Engineer: A phenylalanine, the first of an adjacent pair in a loop, marks this site on the nuclear receptor 2C2-associated protein-like target from Eumetazoa.

The target sequence, possibly a single domain, is MSAASESKDEDLVAKLGSDLKIRVSSVLNKNVKQYGKKFMFDGKEDTCWNSDQGQQQVIGFQSSCPVLINEIQIQFQGGFAGKECELEMQSEDGKVTTFNFYPEDINQMQIFPVPSTVLTSSFKLNFNTSTDFFGRIIIYQLKLFGKTL

The starting minibinder, 74 residues long, is EDEEFDEEELEAFRQLIEEIIRLFVEYPGMDEEEFLYQVAKYVEHFLRQIRRRRRQRRENRRGGRRDREDEDEQ

The two are predicted to dock like this:
Amino acid sequence: MSAASESKDEDLVAKLGSDLKIRVSSVLNKNVKQYGKKFMFDGKEDTCWNSDQGQQQVIGFQSSCPVLINEIQIQFQGGFAGKECELEMQSEDGKVTTFNFYPEDINQMQIFPVPSTVLTSSFKLNFNTSTDFFGRIIIYQLKLFGKTL
Amino acid sequence: EDEEFDEEELEAFRQLIEEIIRLFVEYPGMDEEEFLYQVAKYVEHFLRQIRRRRRQRRENRRGGRRDREDEDEQ
């Protein structure tokens, strides 16, 4: 017996604000002012996070409250896209659930539904490989849709 | 107008050149098609950054600070 959902998915980064701590593995030449993580979330299509060199770049998230993540929307710069990517979600009991996704190497926003029932307050996006030979990731916009509890 | 690169544009240009040189030095056996693809992606990002910067400069010159004066001339 299933019930229709009554909650609408929301843009979790916008909803949570400072209740969601965000970290990135690196920033190109440590130039946070030009290329820092905030540029993925400022609503501007021409600003971006630029990682530094190295494979396995990461965006980490720590939320003050549990969330369900239902959808990833992500816009890379073509040539600097994640190839083998994961959303890694740690549940309250410490178990880790991983959702794998494989973006195309294009500039357009891409949408990845997440078939997840995992409540998590600690999760990360792992860009295990990049279409860039030196491992760099460039993201213009990132949105995580879901529900807070 | 055709102006010289500003400091941010120069940084982007240096990064572009460093990436191309590094590609050439570290992967000298790369076939021609792959090399051209890699260079094209670096150039595309560079050009996007230049266009972003020049759009911002045009908006500032055109009157970001003064624009209400024409409509509000009482």

How do they meet?

Analyst: Every structure and binding outcome here is computed from a model of the interface, rather than measured. The binder's first helix runs past target Q34, L28, R136 and Q53, and its connecting loop meets the target's phenylalanine pair, F133 and F134. Its second helix crosses target G79, F80, Q77 and I138 to reach D46.

Engineer: What do the binder mutations K41→Q and H45→F do in the second helix?

Analyst: Predicted affinity falls, so the starting design stays. Binder K41 has a salt bridge to target D132 and a hydrogen bond to the G79 backbone, while binder H45 bonds to target Y140. The variant cannot be placed reliably, so its contacts are unknown.

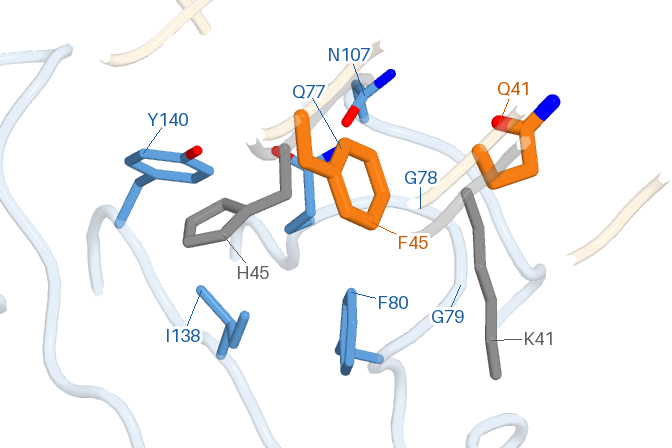
K41→Q and H45→F are overlaid on the earlier pose, with old side chains gray, new ones orange and target residues, including G79 and Y140, blue. The close-ups each come from a single predicted structure, whose polar contacts are dashed; the text counts only contacts that most of the models share.

Engineer: And H45→F with R22→Q, in the first helix?

Analyst: Predicted affinity rises sharply, and both mutations enter the current lead. Binder Q22 keeps arginine's contacts with target Q53 and F134. Binder F45 gives up the bond to target Y140 but adds C48, N50 and F80 to its neighbours Q77 and I138. A nonpolar ring plausibly suits this partly hydrophobic patch, though neither mutation is isolated.

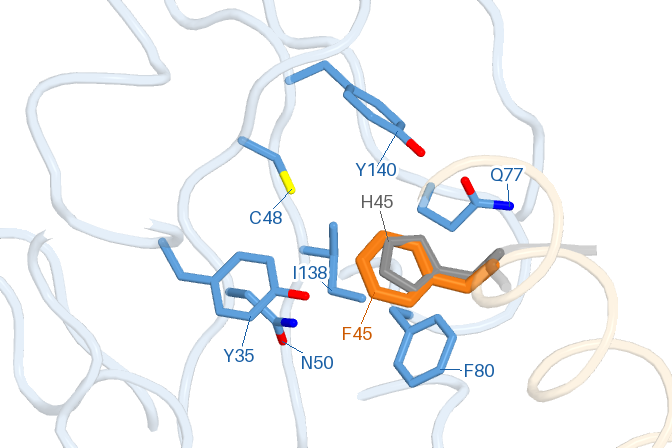
H45→F is shown among target C48, N50, Q77, F80 and I138.

Engineer: What about D6→N in the opening loop and R51→K in the second helix?

Analyst: This variant scores far below the current lead. Neither position holds a steady target contact, before or after. Binder Q38 loses its bond to the target F133 backbone, but local contacts do not explain the drop.

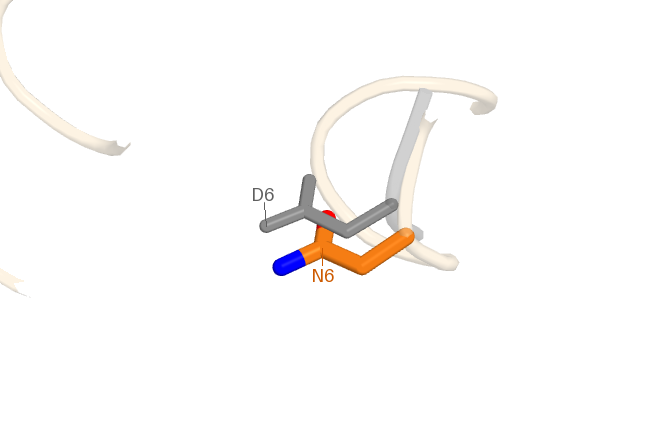
D6→N appears with no target residue close enough to draw.

Engineer: Suppose E19→D in the first helix joins E32→P, Q38→M and R53→L in the second?

Analyst: That comes out ahead in the prediction, and all four carry forward into the current lead. Binder D19 retains the salt bridge to target R136. Binder M38 trades bonds to the target's T131 and F133 backbone for a fit against G79 and F133. Binder P32 makes no steady contact, and L53 only grazes target Q34.

Elsewhere, binder E26, Y27 and E34 gain contacts with the phenylalanine pair, while K41 loses some of its own. Better enclosure of those rings may explain the gain.

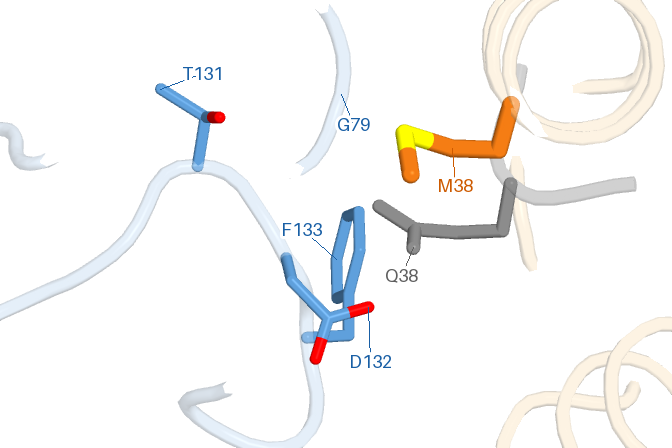
Q38→M is shown beside target G79, T131 and F133.

Engineer: How do E8→N, Y27→W, E34→V and E44→F fare?

Analyst: The modelled interaction gets much weaker. Binder W27 and V34 both lose touch with target F133. Binder N8 and F44 still reach the target, but without the glutamates' hydrogen bonds to its Q34, Q77 and N107. Any of these losses could contribute.

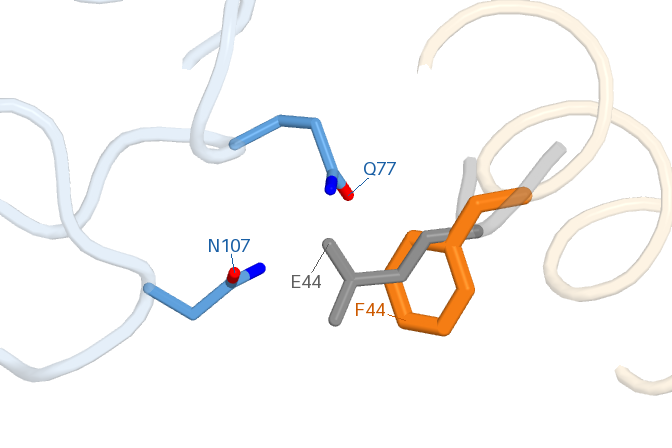
E44→F is drawn with target Q77 and N107.

Engineer: What follows from E8→D, Q22→E, K41→L and L53→Y?

Analyst: Predicted affinity decreases steeply. In the current lead, E8 and Q22 bond to target Q34 and Q53 respectively, and binder K41 lies against target G78 and G79. The variant has no dependable pose, which leaves the cause open.

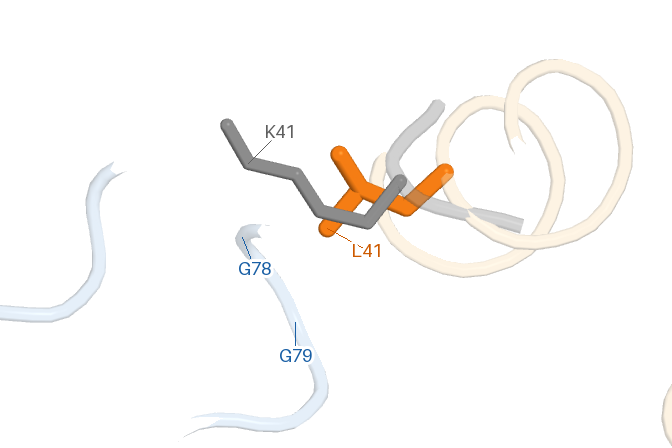
K41→L appears beside target G78 and G79.

Engineer: And the shorter side chains of Q22→N and R52→T?

Analyst: They come out far behind in the prediction. Binder N22 stays against target F134 but drops the bond to Q53, perhaps for lack of reach. Late in the second helix, T52 bonds to the target D46 backbone but loses arginine's contact with T47.

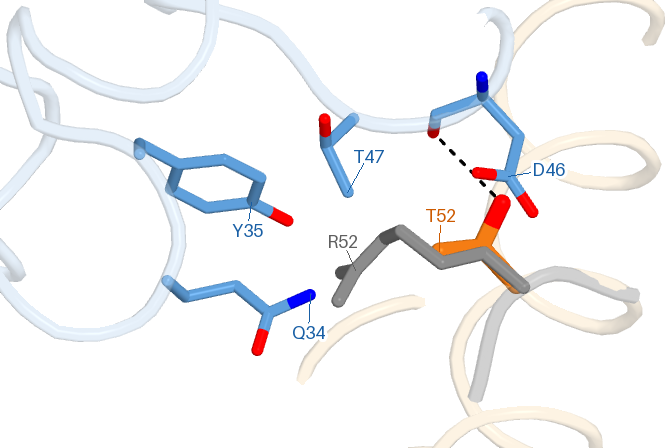
R52→T is shown near target D46 and T47.

Engineer: What happens with E8→K and K41→A?

Analyst: Predicted affinity falls. Binder K8 loses the hydrogen bond to target Q34, and binder A41 only skims target G78 and G79. Glycines leave the backbone exposed, and lysine's long chain probably covers it better.

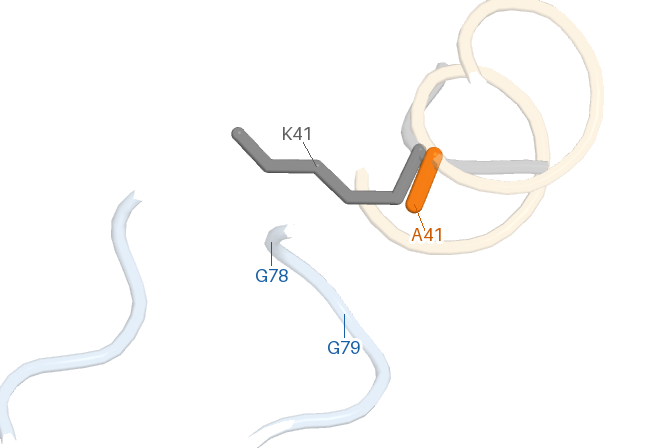
K41→A is drawn alongside target G78 and G79.

Engineer: How about R52→S with R55→Y?

Analyst: The pair scores far below the current lead. Binder S52 bonds to target D46 but no longer reaches T47, and binder Y55 forfeits the salt bridge to target D46. Losing positive charge around that aspartate seems to outweigh any relief of repulsion between binder R55 and target K44.

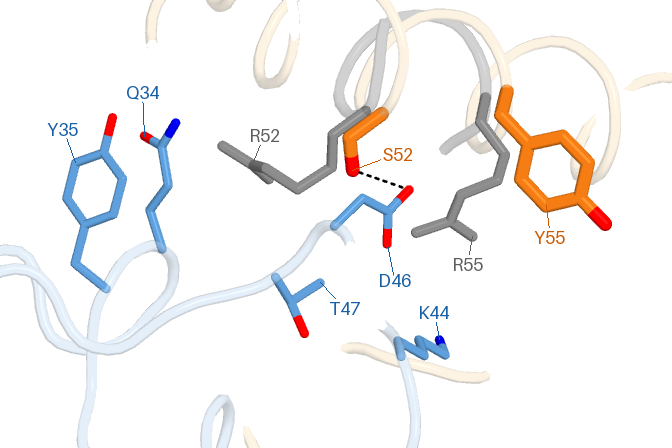
R52→S and R55→Y appear with target K44, D46 and T47.

Engineer: What do E44→R and R52→M give?

Analyst: A much weaker modelled interaction. Binder M52 preserves contact with target D46 and T47, though without a charge. Binder R44 loses the bonds to target Q77 and N107, whose amides can donate hydrogen bonds to glutamate but not to an arginine side chain.

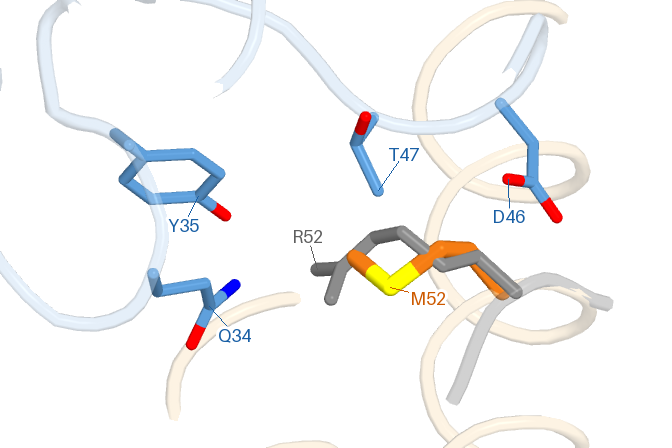
R52→M is shown by target D46 and T47.

Engineer: And F45→D with R52→K?

Analyst: Predicted affinity falls a long way. Binder K52 keeps its charge and its contacts with target D46 and T47, and adds bonding to Q34. Binder D45 only brushes the patch that phenylalanine fills. A small, charged group near target F80 and I138 is the likelier cost.

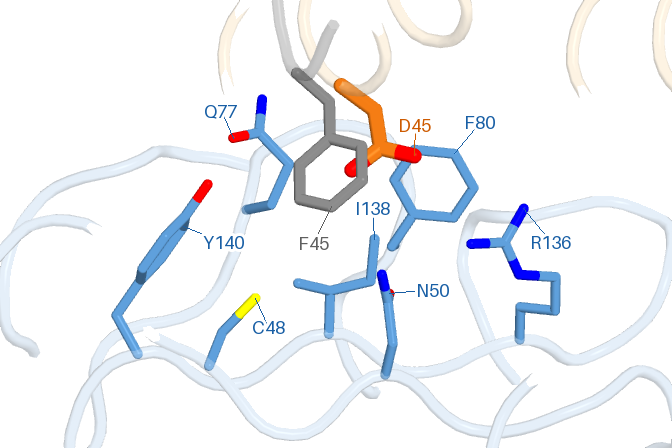
F45→D is drawn among target N50, F80, R136 and I138.

Engineer: Where does a variant with Y42→R, E44→Q, F45→A and L53→F land?

Analyst: Far behind in the prediction. Binder R42 gains a salt bridge to target D132 but approaches the similarly charged R136. Binder Q44 loses the bond to target N107, and binder A45 no longer reaches target C48 or I138. Closer contact between binder F53 and target Q34 apparently cannot compensate.

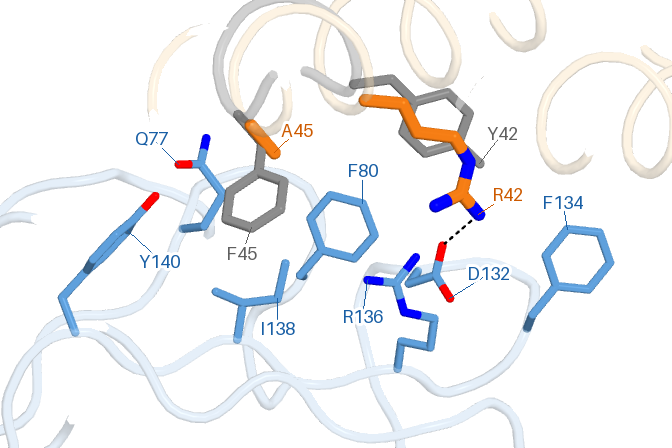
F45→A and Y42→R appear with target Q77, F80, D132 and R136.

Engineer: What about Y27→I, M38→F, F45→W and R48→L?

Analyst: The modelled interaction gets weaker. Binder I27 still touches the phenylalanine pair but lacks tyrosine's bond to the target F133 backbone, and binder F38 loses target G79. Binder W45 leaves target C48 while gaining Y35 and a bond to N50. Binder position 48 stays marginal. The blame could be shared.

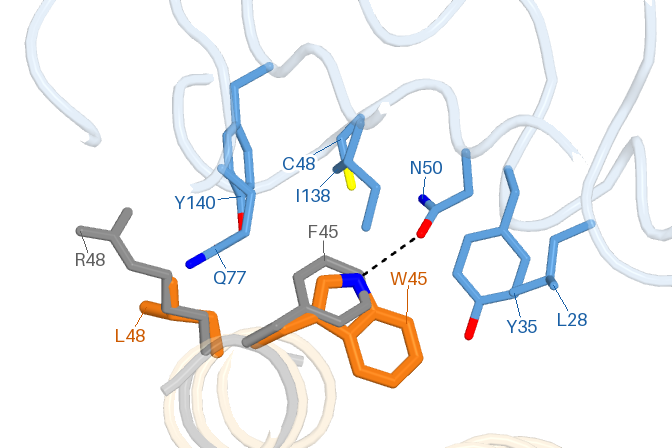
F45→W and R48→L are shown with target Y35, N50, Q77 and Y140.

Engineer: How do E26→D, M38→H, Y42→E and F45→Y compare?

Analyst: They score far below the current lead. Binder Y45 keeps the ring's contacts and adds a bond to target N50, so the trouble may lie elsewhere. Binder D26 scarcely reaches target F134, and binder H38 loses target G79. Binder E42 mirrors arginine's conflict, pairing with target R136 while sitting near the negative D132.

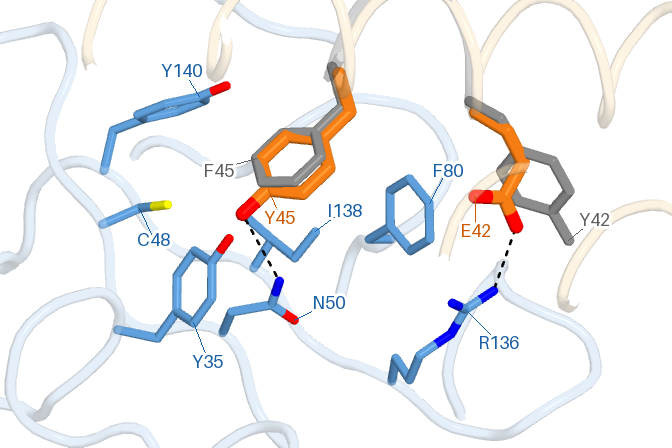
F45→Y and Y42→E are drawn near target C48, N50, F80 and R136.

Engineer: What is the effect of F45→G and Q49→G?

Analyst: Predicted affinity decreases greatly. Without its ring, binder position 45 loses target C48 and I138, while position 49 sheds its faint contacts, and the pose shifts. Glycine's flexibility may also loosen the second helix.

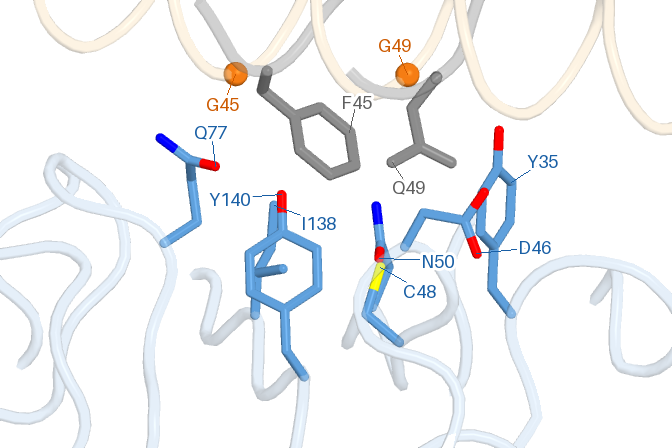
F45→G and Q49→G appear with target Y35, C48, Q77 and I138.

Engineer: And E8→D together with R52→D?

Analyst: The modelled interaction becomes far weaker. Binder D8 loses the bond to target Q34, and binder D52 puts a negative charge beside target D46. That repulsion may drive the accompanying change of pose, in which the first helix loses contacts with target L28, N29 and Q53.

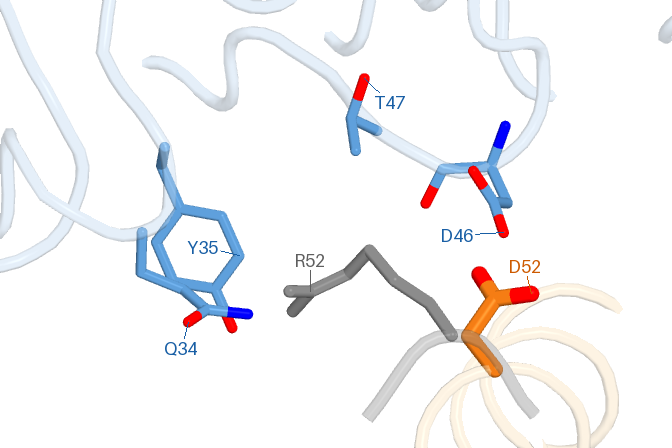
R52→D is shown with target Q34, D46 and T47.

Engineer: What comes of E34→H, K41→M, F45→M and R55→M?

Analyst: A large fall in predicted affinity. These mutations replace second-helix residues that meet the target's F133, its glycine pair, its C48 patch and D46, respectively. No trustworthy placement emerges to show which matters most.

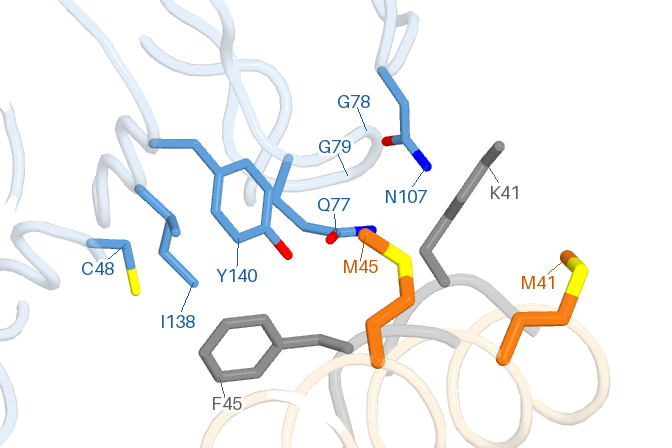
F45→M and K41→M are overlaid on the earlier pose beside target C48, G78, G79 and I138.

Engineer: How does E44→K do with R48→Y?

Analyst: It comes out far behind in the prediction. Binder Y48 remains as peripheral as arginine, while K44 loses the bonds to target Q77 and N107, again suggesting that an acceptor belongs there. Binder Y27 and M38 also lose interactions with target F133.

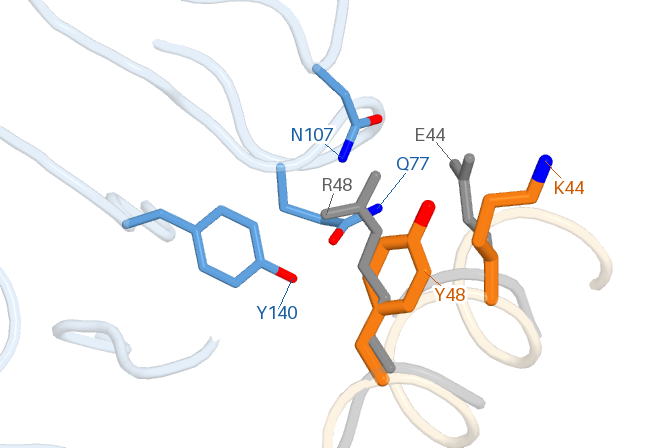
R48→Y and E44→K are drawn with target Q77, N107 and Y140.

Engineer: And the aromatic pair R48→F and R52→Y?

Analyst: Predicted affinity falls sharply. Binder F48 hardly meets the target, and Y52 still lies against target D46 and T47. Elsewhere, binder E8 and E44 lose their bonds to target Q34 and N107. Those losses, or the missing positive charge, may be responsible.

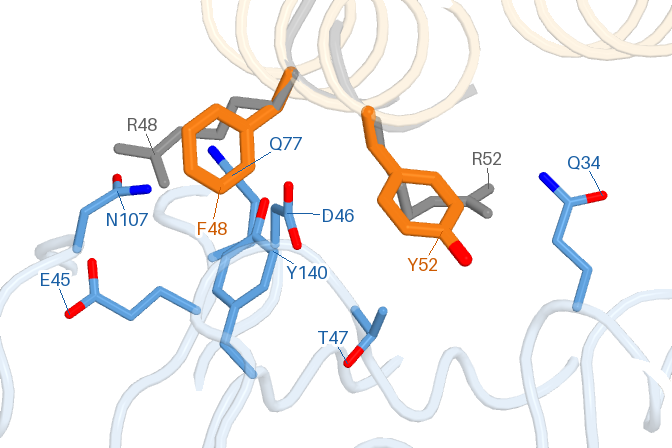
R52→Y and R48→F appear near target D46, T47 and Y140.

Engineer: Which design is best overall?

Analyst: The one carrying E19→D, R22→Q, E32→P, Q38→M, H45→F and R53→L. Its predicted affinity is far above the start's, and its interface is modelled with confidence.

Its sequence is EDEEFDEEELEAFRQLIEDIIQLFVEYPGMDPEEFLYMVAKYVEFFLRQIRRLRRQRRENRRGGRRDREDEDEQ

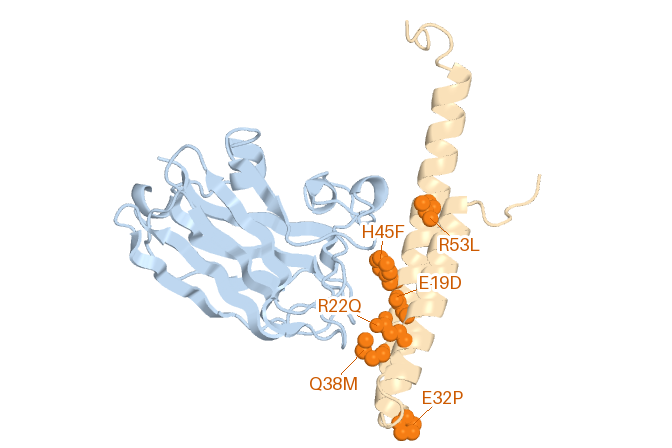
The whole final complex shows the target in pale blue, the binder in pale orange and side chains changed from the start as orange spheres.

Engineer: So what does this target want from a binder?

Analyst: The predictions favor phenylalanine at binder position 45, against target C48, Q77 and I138. They also favor enclosing target F133 and F134 with binder L23, E26, Y27, M30, E34 and M38, with Y27 bonding to the backbone. Binder K41 supplies a long chain over the target's glycines, and Y42 an uncharged ring against target F80.

Among polar partners, they favor binder E8 for target Q34, binder D19 for target R136, binder Q22 for target Q53, binder E44 for target Q77 and N107, and binder arginines at 52 and 55 near target D46.

Because the mutations come in groups, each preference is an inference. On that basis, the predictions favor a binder that avoids small or charged residues at 45, either charge at 42, positive charge at 44, shortened side chains at 8 and 22, and short or acidic ones at 52.